The target is a GOLPH3/VPS74 family protein from Mangrovihabitans endophyticus.

Target sequence: MAKNKVDPPSSSVSAWYREPQDRLSLVPFADEFFRLAHHDATGRLLLSSPVTAVGLSAALLVELAFSRRIKISDGSVRVEDAAPPADALSHRVLDLISGEPNGHTIRTWLAFLRTFAYEAVAERMT

Starting binder sequence: RLDLEDSELKKKVMEEMEKLDTDPEFAQKYPDRLAKKSDEASAFVDAFANLLESVDIGKIIEEADEDDEKKRRARKRLLYIFRFILYLFFNN

Predicted starting complex, target first:
Amino acid sequence: MAKNKVDPPSSSVSAWYREPQDRLSLVPFADEFFRLAHHDATGRLLLSSPVTAVGLSAALLVELAFSRRIKISDGSVRVEDAAPPADALSHRVLDLISGEPNGHTIRTWLAFLRTFAYEAVAERMT
Amino acid sequence: RLDLEDSELKKKVMEEMEKLDTDPEFAQKYPDRLAKKSDEASAFVDAFANLLESVDIGKIIEEADEDDEKKRRARKRLLYIFRFILYLFFNN
Repeated sequence: MAKNKVDPPSSSVSAWYREPQDRLSLVPFADEFFRLAHHDATGRLLLSSPVTAVGLSAALLVELAFSRRIKISDGSVRVEDAAPPADALSHRVLDLISGEPNGHTIRTWLAFLRTFAYEAVAERMT
Repeated sequence: RLDLEDSELKKKVMEEMEKLDTDPEFAQKYPDRLAKKSDEASAFVDAFANLLESVDIGKIIEEADEDDEKKRRARKRLLYIFRFILYLFFNN
């Protein structure tokens, strides 16, 4: 938010405004990746749903790791703290992981979560 | 872990991305086509998993845990890595 925006040298300030993504992260990680997966210029670069869904699945795991609910190490995903996160989608994913106490690899979780990750992240963003 | 596999998967991904650049009809139908080709979708799962394992995301997050500045940098670094994988697909 607060940058000291004194009038920079009096040319077009908008030409100096580069990437809107440098917003310093009030946005969930998967939402930010979702926006990168869509081309703003056309609004409609659709997307390999399968590839984007895999990336979104990985991004949802990263959200849980940053909130210390899961640990990602040695290619595996394990629950570190089952306390429910405030975000409903993160809570849903954590419940799925917690429901598998024997644990699974990152590959297995990516393959499973991709079946719904695109729709779930898109819905959270609305 | 896999320099050889990583190399070959990366090459396959780059070949698919080249088609997206050179054939607009292919680009519009790519999601349907890829969804019907389970072998190719599996290759993208493997590419993502291999890349994420190579970066050791859990270690990056743990090392950034105590410092808000390091945490922001780790998040930004992870976002760029994810964007690189996606760029191999979209070629933006």

All structures here are models, and every effect on binding is predicted from them rather than measured.

## Design 1: A35N/F82V/F89M

What A35N/F82V/F89M produces is weaker predicted binding. In the starting design, the first baseline, binder Phe82 rests against target Phe29, Phe33, Ala58 and Ala59, while binder Ala35 and Phe89 make no lasting contact. The variant cannot be placed reliably on the target. Valine may be too small for that hydrophobic pocket, though its effect is not isolated.

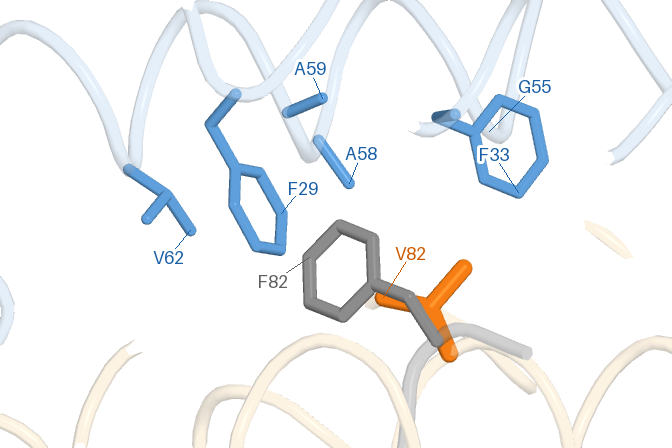
F82V beside target Phe29, Phe33, Ala58 and Ala59, with the old side chain gray, the new one orange and target residues blue. The close-ups each come from a single predicted structure, whose polar contacts are dashed; the discussion ignores those that don't recur across predictions.

## Design 2: A41I

For the A41I variant, predicted affinity rises. Binder Ala41, in helix 4, only grazes target Arg114, whereas isoleucine lies against both Arg114 and Pro50. The extra nonpolar surface apparently outweighs the salt bridge between binder Glu62 and target Lys71, lost as the binder shifts. This becomes the baseline.

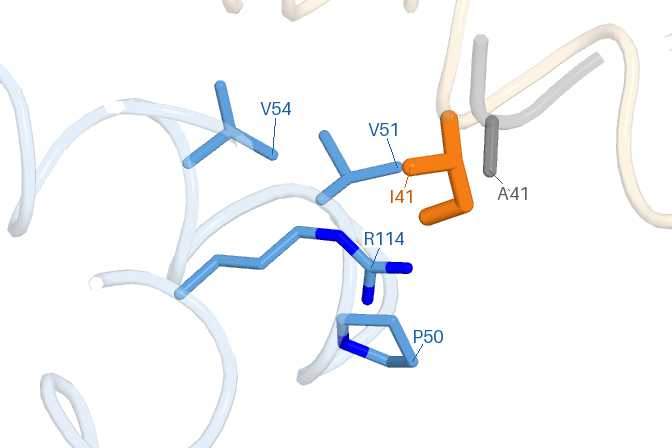
A41I with target Pro50, Val51, Val54 and Arg114.

## Design 3: E40A/F48H

Modelled binding with E40A/F48H worsens. Binder Phe48, in helix 4, covers target Val54, Gly55 and Ala58; histidine loses Val54, and the binder moves. Binder Ala40 merely brushes target Val51, where glutamate had no stable partner. A smaller, polar ring on a nonpolar surface is the likelier cause, and the baseline stands.

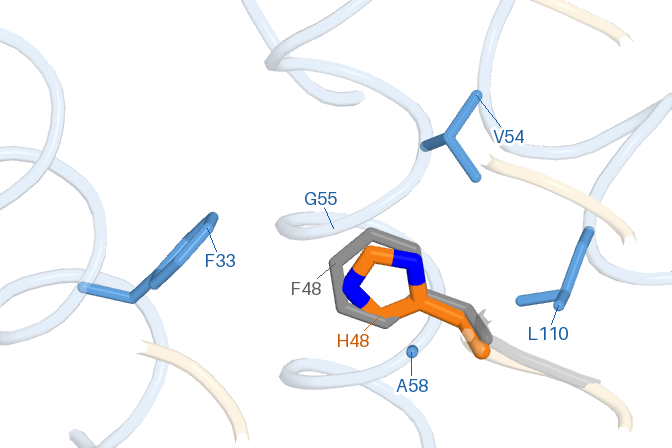
F48H with target Val54, Gly55 and Ala58.

## Design 4: A49K/F82V

A49K/F82V produces much weaker predicted binding and is discarded. In the baseline, binder Ala49 sits against target Ile106, and binder Phe82 fills its pocket, which now includes target Val62. Again no dependable bound arrangement emerges. The recurrence casts suspicion on F82V, but a long, charged lysine could also crowd the space that alanine occupies.

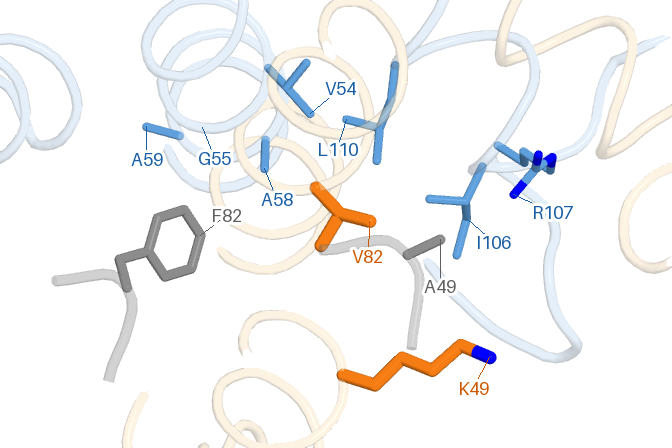
F82V and A49K, laid onto the earlier pose, with target Ala58, Ala59, Ile106 and Arg107.

## Design 5: E40D/F44M/L78V

For the E40D/F44M/L78V variant, computed affinity stays about level. Binder Met44 touches target Val51 and Val54 just as phenylalanine did. In helix 6, binder Val78 keeps leucine's contacts with target Phe29 and Phe66 and adds Val62, while binder position 40 still has no steady partner. Both hydrophobic sites seem to tolerate these swaps, but none is kept.

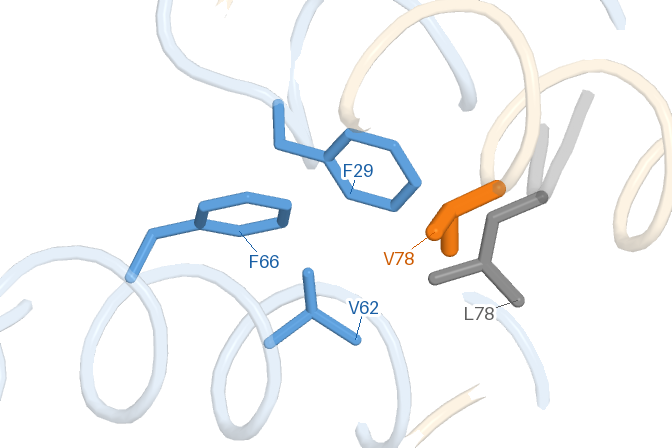
L78V with target Phe29, Val62 and Phe66.

## Design 6: D65N

Predicted binding with D65N improves. Binder Asp65, in helix 5, forms a salt bridge with target Arg68; asparagine lies against the same arginine as the binder repositions. A neutral amide may be cheaper to shield from water, but the contacts alone do not explain the gain. D65N joins the baseline.

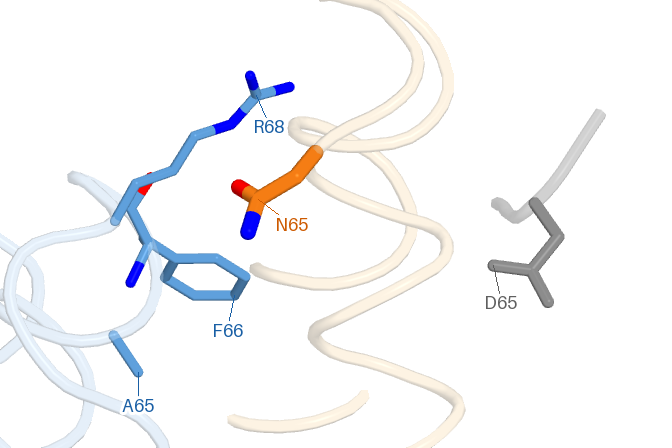
D65N, with the old binder laid onto the new pose, beside target Ala65, Phe66 and Arg68.

## Design 7: R75F/L78T

What R75F/L78T produces is far weaker modelled binding. Binder Arg75, in helix 6, hydrogen-bonds to the backbone of target Val27, forms a salt bridge with Glu32 and leans on Phe29 and Phe66. Phenylalanine keeps the aromatic contacts but can make neither polar bond. Binder Thr78 trades target Phe66 for Val62, and the displaced binder gains some contacts while losing those with target Val54 through Phe48 and Arg68 through Asn65. The missing arginine bonds plausibly dominate. The baseline is unchanged.

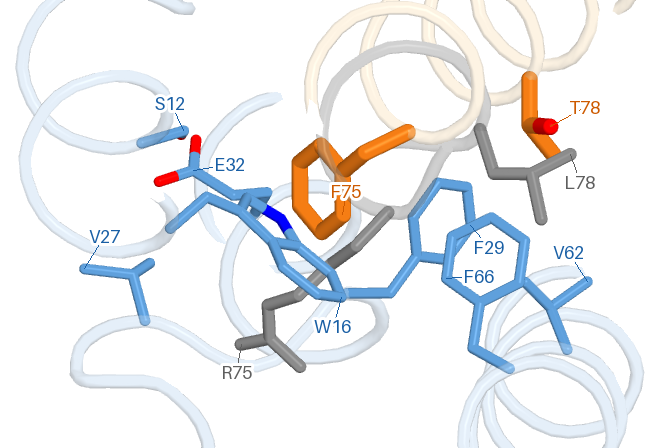
R75F and L78T with target Val27, Phe29, Glu32, Val62 and Phe66.

## Design 8: F44M/V45L/D67S

For the F44M/V45L/D67S variant, predicted affinity rises. Binder Leu45, in helix 4, retains valine's contacts with target Val54, Arg107 and Leu110 and extends to Ala111. Binder Met44 keeps the same partners as phenylalanine, and binder loop position 67 stays out of contact. As the pose adjusts, target Arg107 gains a hydrogen bond from binder Ser42 but loses its bonds to binder Asn50 and Glu53. Leucine's longer reach may account for the gain, although it is not tested alone. All three mutations are carried forward.

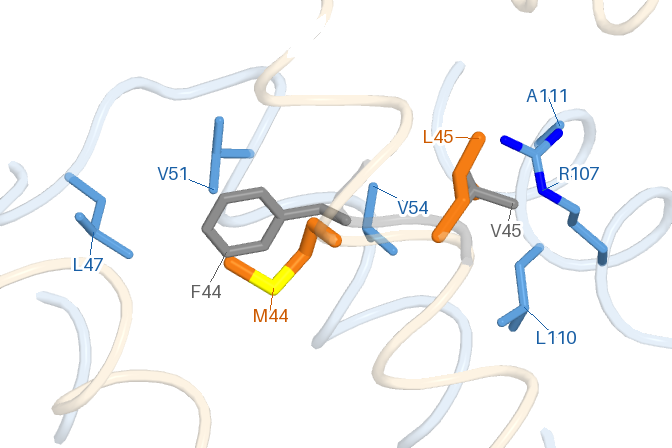
V45L and F44M with target Val51, Val54, Arg107, Leu110 and Ala111.

## Design 9: L86K

Computed binding with L86K worsens. Binder Leu86, late in helix 6, lies on target Phe33 and Ala37, while lysine finds no stable contact. The binder shifts, and its Arg83 and Phe90 come away from target Leu36 and Leu46, respectively. This nonpolar patch appears to offer nothing to a charged group, so leucine stays.

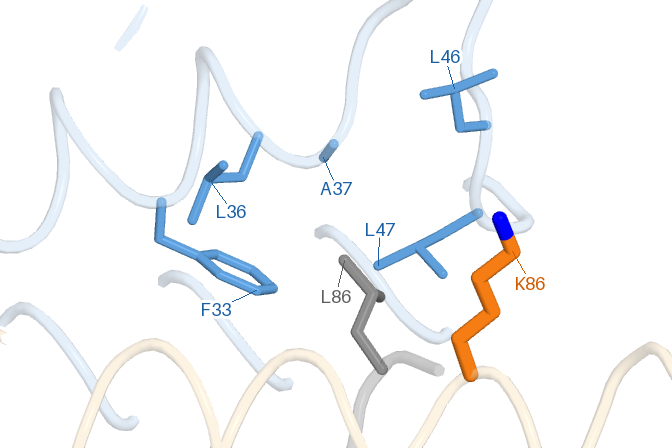
L86K with target Phe33, Leu36, Ala37, Leu46 and Leu47.

## Design 10: F82M

F82M leaves predicted binding essentially unaltered. Binder Met82 preserves the contacts with target Phe29, Phe33, Ala58 and Ala59, losing only Val62. The shifted binder also pairs its Asp6 with target Arg92 and its Met14 with target Glu100. A long, flexible hydrophobic chain seems able to replace the ring, but the baseline keeps phenylalanine.

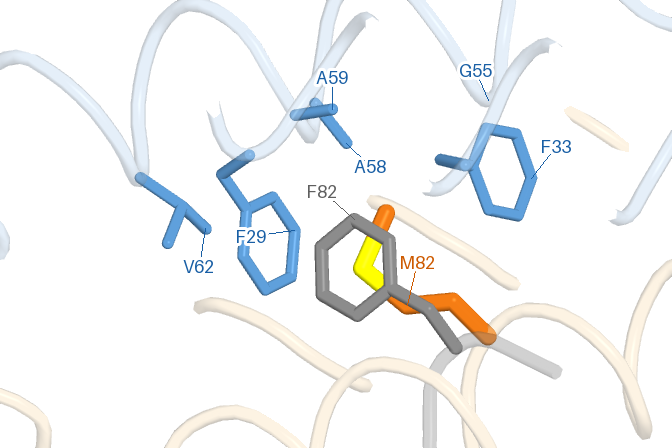
F82M with target Phe29, Phe33, Ala58, Ala59 and Val62.

## Design 11: I61F/Y80V

For the I61F/Y80V variant, modelled affinity increases. Binder Ile61, in helix 5, touches target Ala65 and Phe66, and phenylalanine spreads onto Val62 and Ile72 as well. Binder position 80 makes no persistent contact in either form. Elsewhere, binder Arg72 meets target Gln21, and binder Arg75 picks up target Phe66. Fuller coverage by the ring is the probable reason, though Y80V could contribute indirectly. Both enter the baseline.

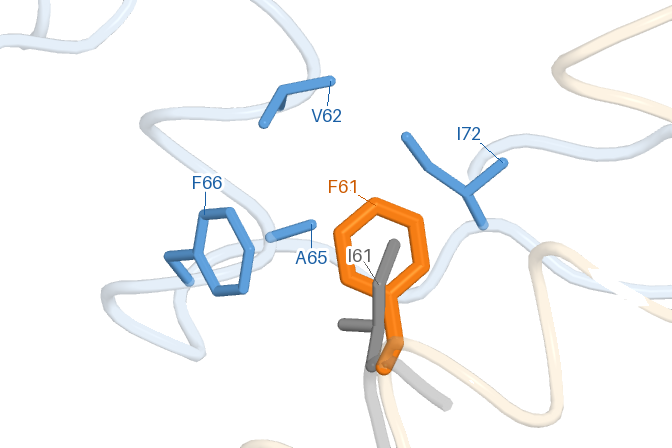
I61F with target Val62, Ala65, Phe66 and Ile72.

## Design 12: S42W/D68K/F82W

Predicted binding with S42W/D68K/F82W worsens sharply. Binder Trp82 keeps all of phenylalanine's partners and adds a hydrogen bond to the backbone of target Gly55. Binder Trp42 rests on target Arg107 without serine's hydrogen bond, and binder position 68 remains uninvolved. The pose changes: binder Leu9 gains contacts, but binder Phe61 leaves target Val62 and Ala65, and binder Leu45 leaves target Arg107. Either bulky tryptophan may pry the interface apart. The variant is dropped.

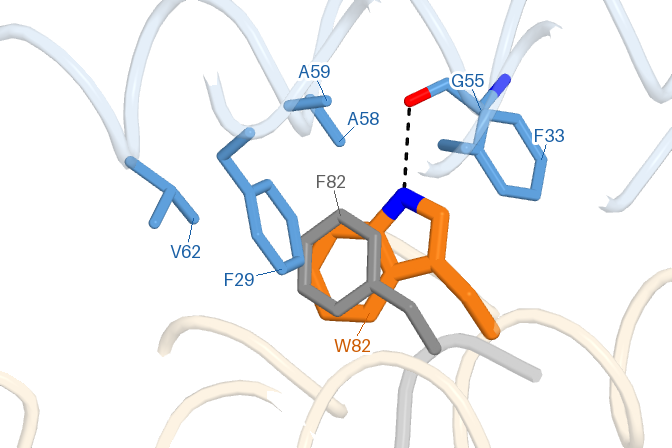
F82W with target Phe29, Phe33, Gly55, Ala58, Ala59 and Val62.

## Design 13: D68E/L78T

What D68E/L78T produces is little change in computed binding, and the baseline remains. Binder Thr78 matches leucine's contacts with target Phe29, Val62 and Phe66, and binder position 68 is still free of the target. Only the contact between binder Arg72 and target Gln21 disappears. Tolerance of threonine here points to R75F as the main problem in design 7, although the baseline has since changed.

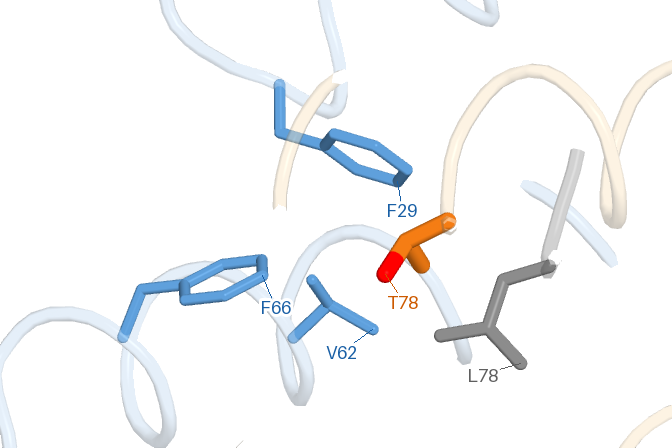
L78T with target Phe29, Val62 and Phe66.

## Design 14: A74T/L78A/R83L

For the A74T/L78A/R83L variant, predicted affinity falls steeply. All three sit in binder helix 6. Thr74 loses alanine's contact with target Phe66, and Ala78 keeps only target Phe29, giving up Val62 and Phe66. Leu83 adds target Phe33 to arginine's contact with Leu36. The binder moves, and its helix 5 loses contacts with target Val62, Phe66 and Arg68. Uncovering the Phe66 patch is a reasonable explanation, but no single mutation can be blamed. None is kept.

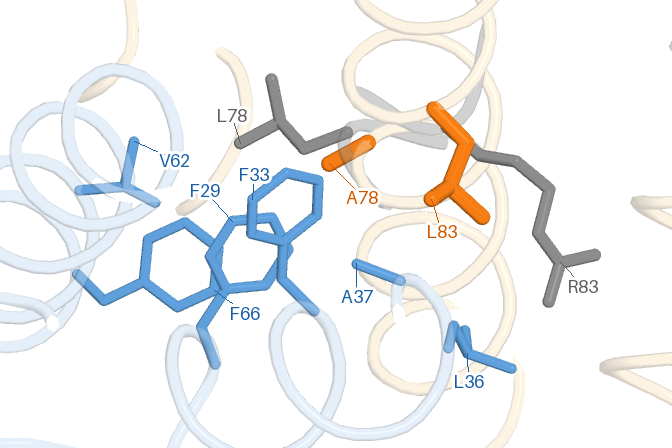
R83L and L78A with target Phe29, Phe33, Leu36, Val62 and Phe66.

## Design 15: L20H

Modelled binding with L20H holds. Binder position 20, in helix 1, has no regular contact with the target as leucine or histidine. The contact between binder Arg72 and target Gln21 drops out again, apparently at little cost. The baseline keeps leucine.

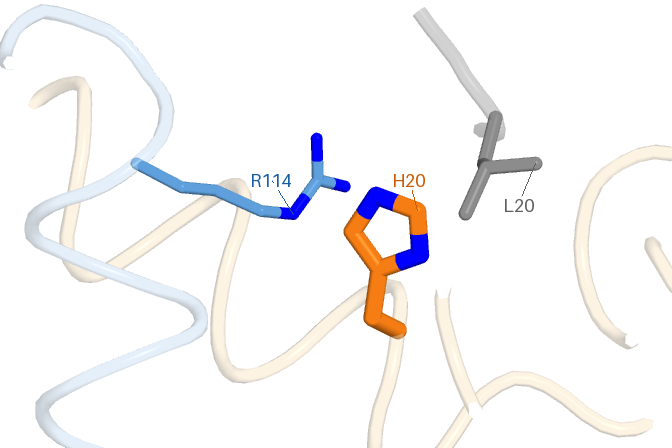
L20H, with the old binder laid onto the new pose, and target Arg114.

## Design 16: T22K

T22K produces weaker predicted binding and is not adopted. Neither threonine nor lysine at this site in binder helix 1 engages the target. The pose shifts and binder Arg72 leaves target Gln21, but that same contact was dispensable in designs 13 and 15, so the contacts leave this result unexplained.

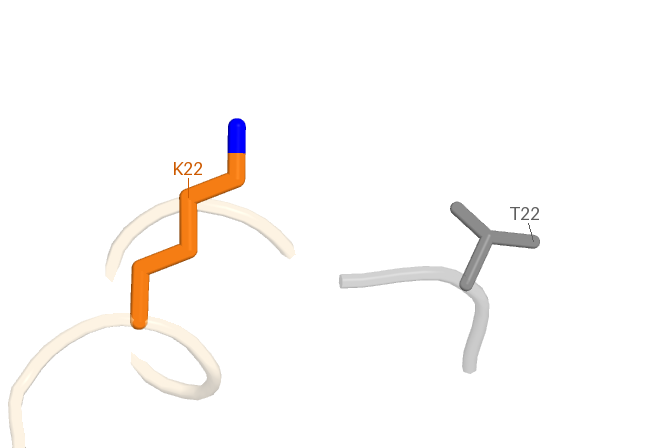
T22K, with the old binder laid onto the new pose and no target residue near enough to draw.

## Overall result

The best is design 11, which carries A41I/F44M/V45L/I61F/D65N/D67S/Y80V. It is predicted to bind far better than the start, with a confidently modelled interface.

Final binder sequence: RLDLEDSELKKKVMEEMEKLDTDPEFAQKYPDRLAKKSDEISAMLDAFANLLESVDIGKIFEEANESDEKKRRARKRLLVIFRFILYLFFNN

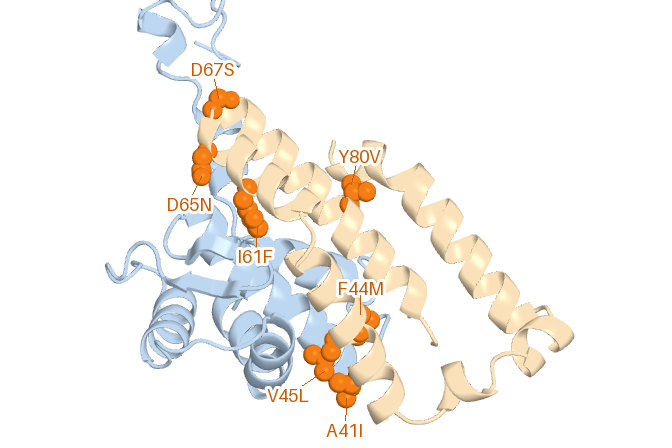
The final complex, with the target pale blue, the binder pale orange and side chains that differ from the start as orange spheres.

## What the predictions favor

The predictions favor a broad hydrophobic face across binder helices 4, 5 and 6. On helix 4, that means isoleucine at 41 against target Pro50 and Arg114, methionine or phenylalanine at 44 on Val51 and Val54, leucine at 45 reaching Ala111, and phenylalanine at 48 over Val54, Gly55 and Ala58. On helix 5, phenylalanine at 61 covers the patch around target Phe66. On helix 6, position 82 suits phenylalanine or methionine beside target Phe29 and Phe33, and 86 suits leucine. Position 78 accepts leucine, valine or threonine.

The favored polar residues are binder Arg75, bonding to target Glu32 and the Val27 backbone, and asparagine rather than aspartate at binder 65, beside target Arg68. Binder Ser42 and Asp46 engage target Arg107.

The models disfavor lysine at binder 86 and, for unclear reasons, at 22. On the less direct evidence of combined mutations, they also argue against valine or tryptophan at 82, histidine at 48, phenylalanine at 75, alanine at 78, and larger side chains at 42, 49 and 74.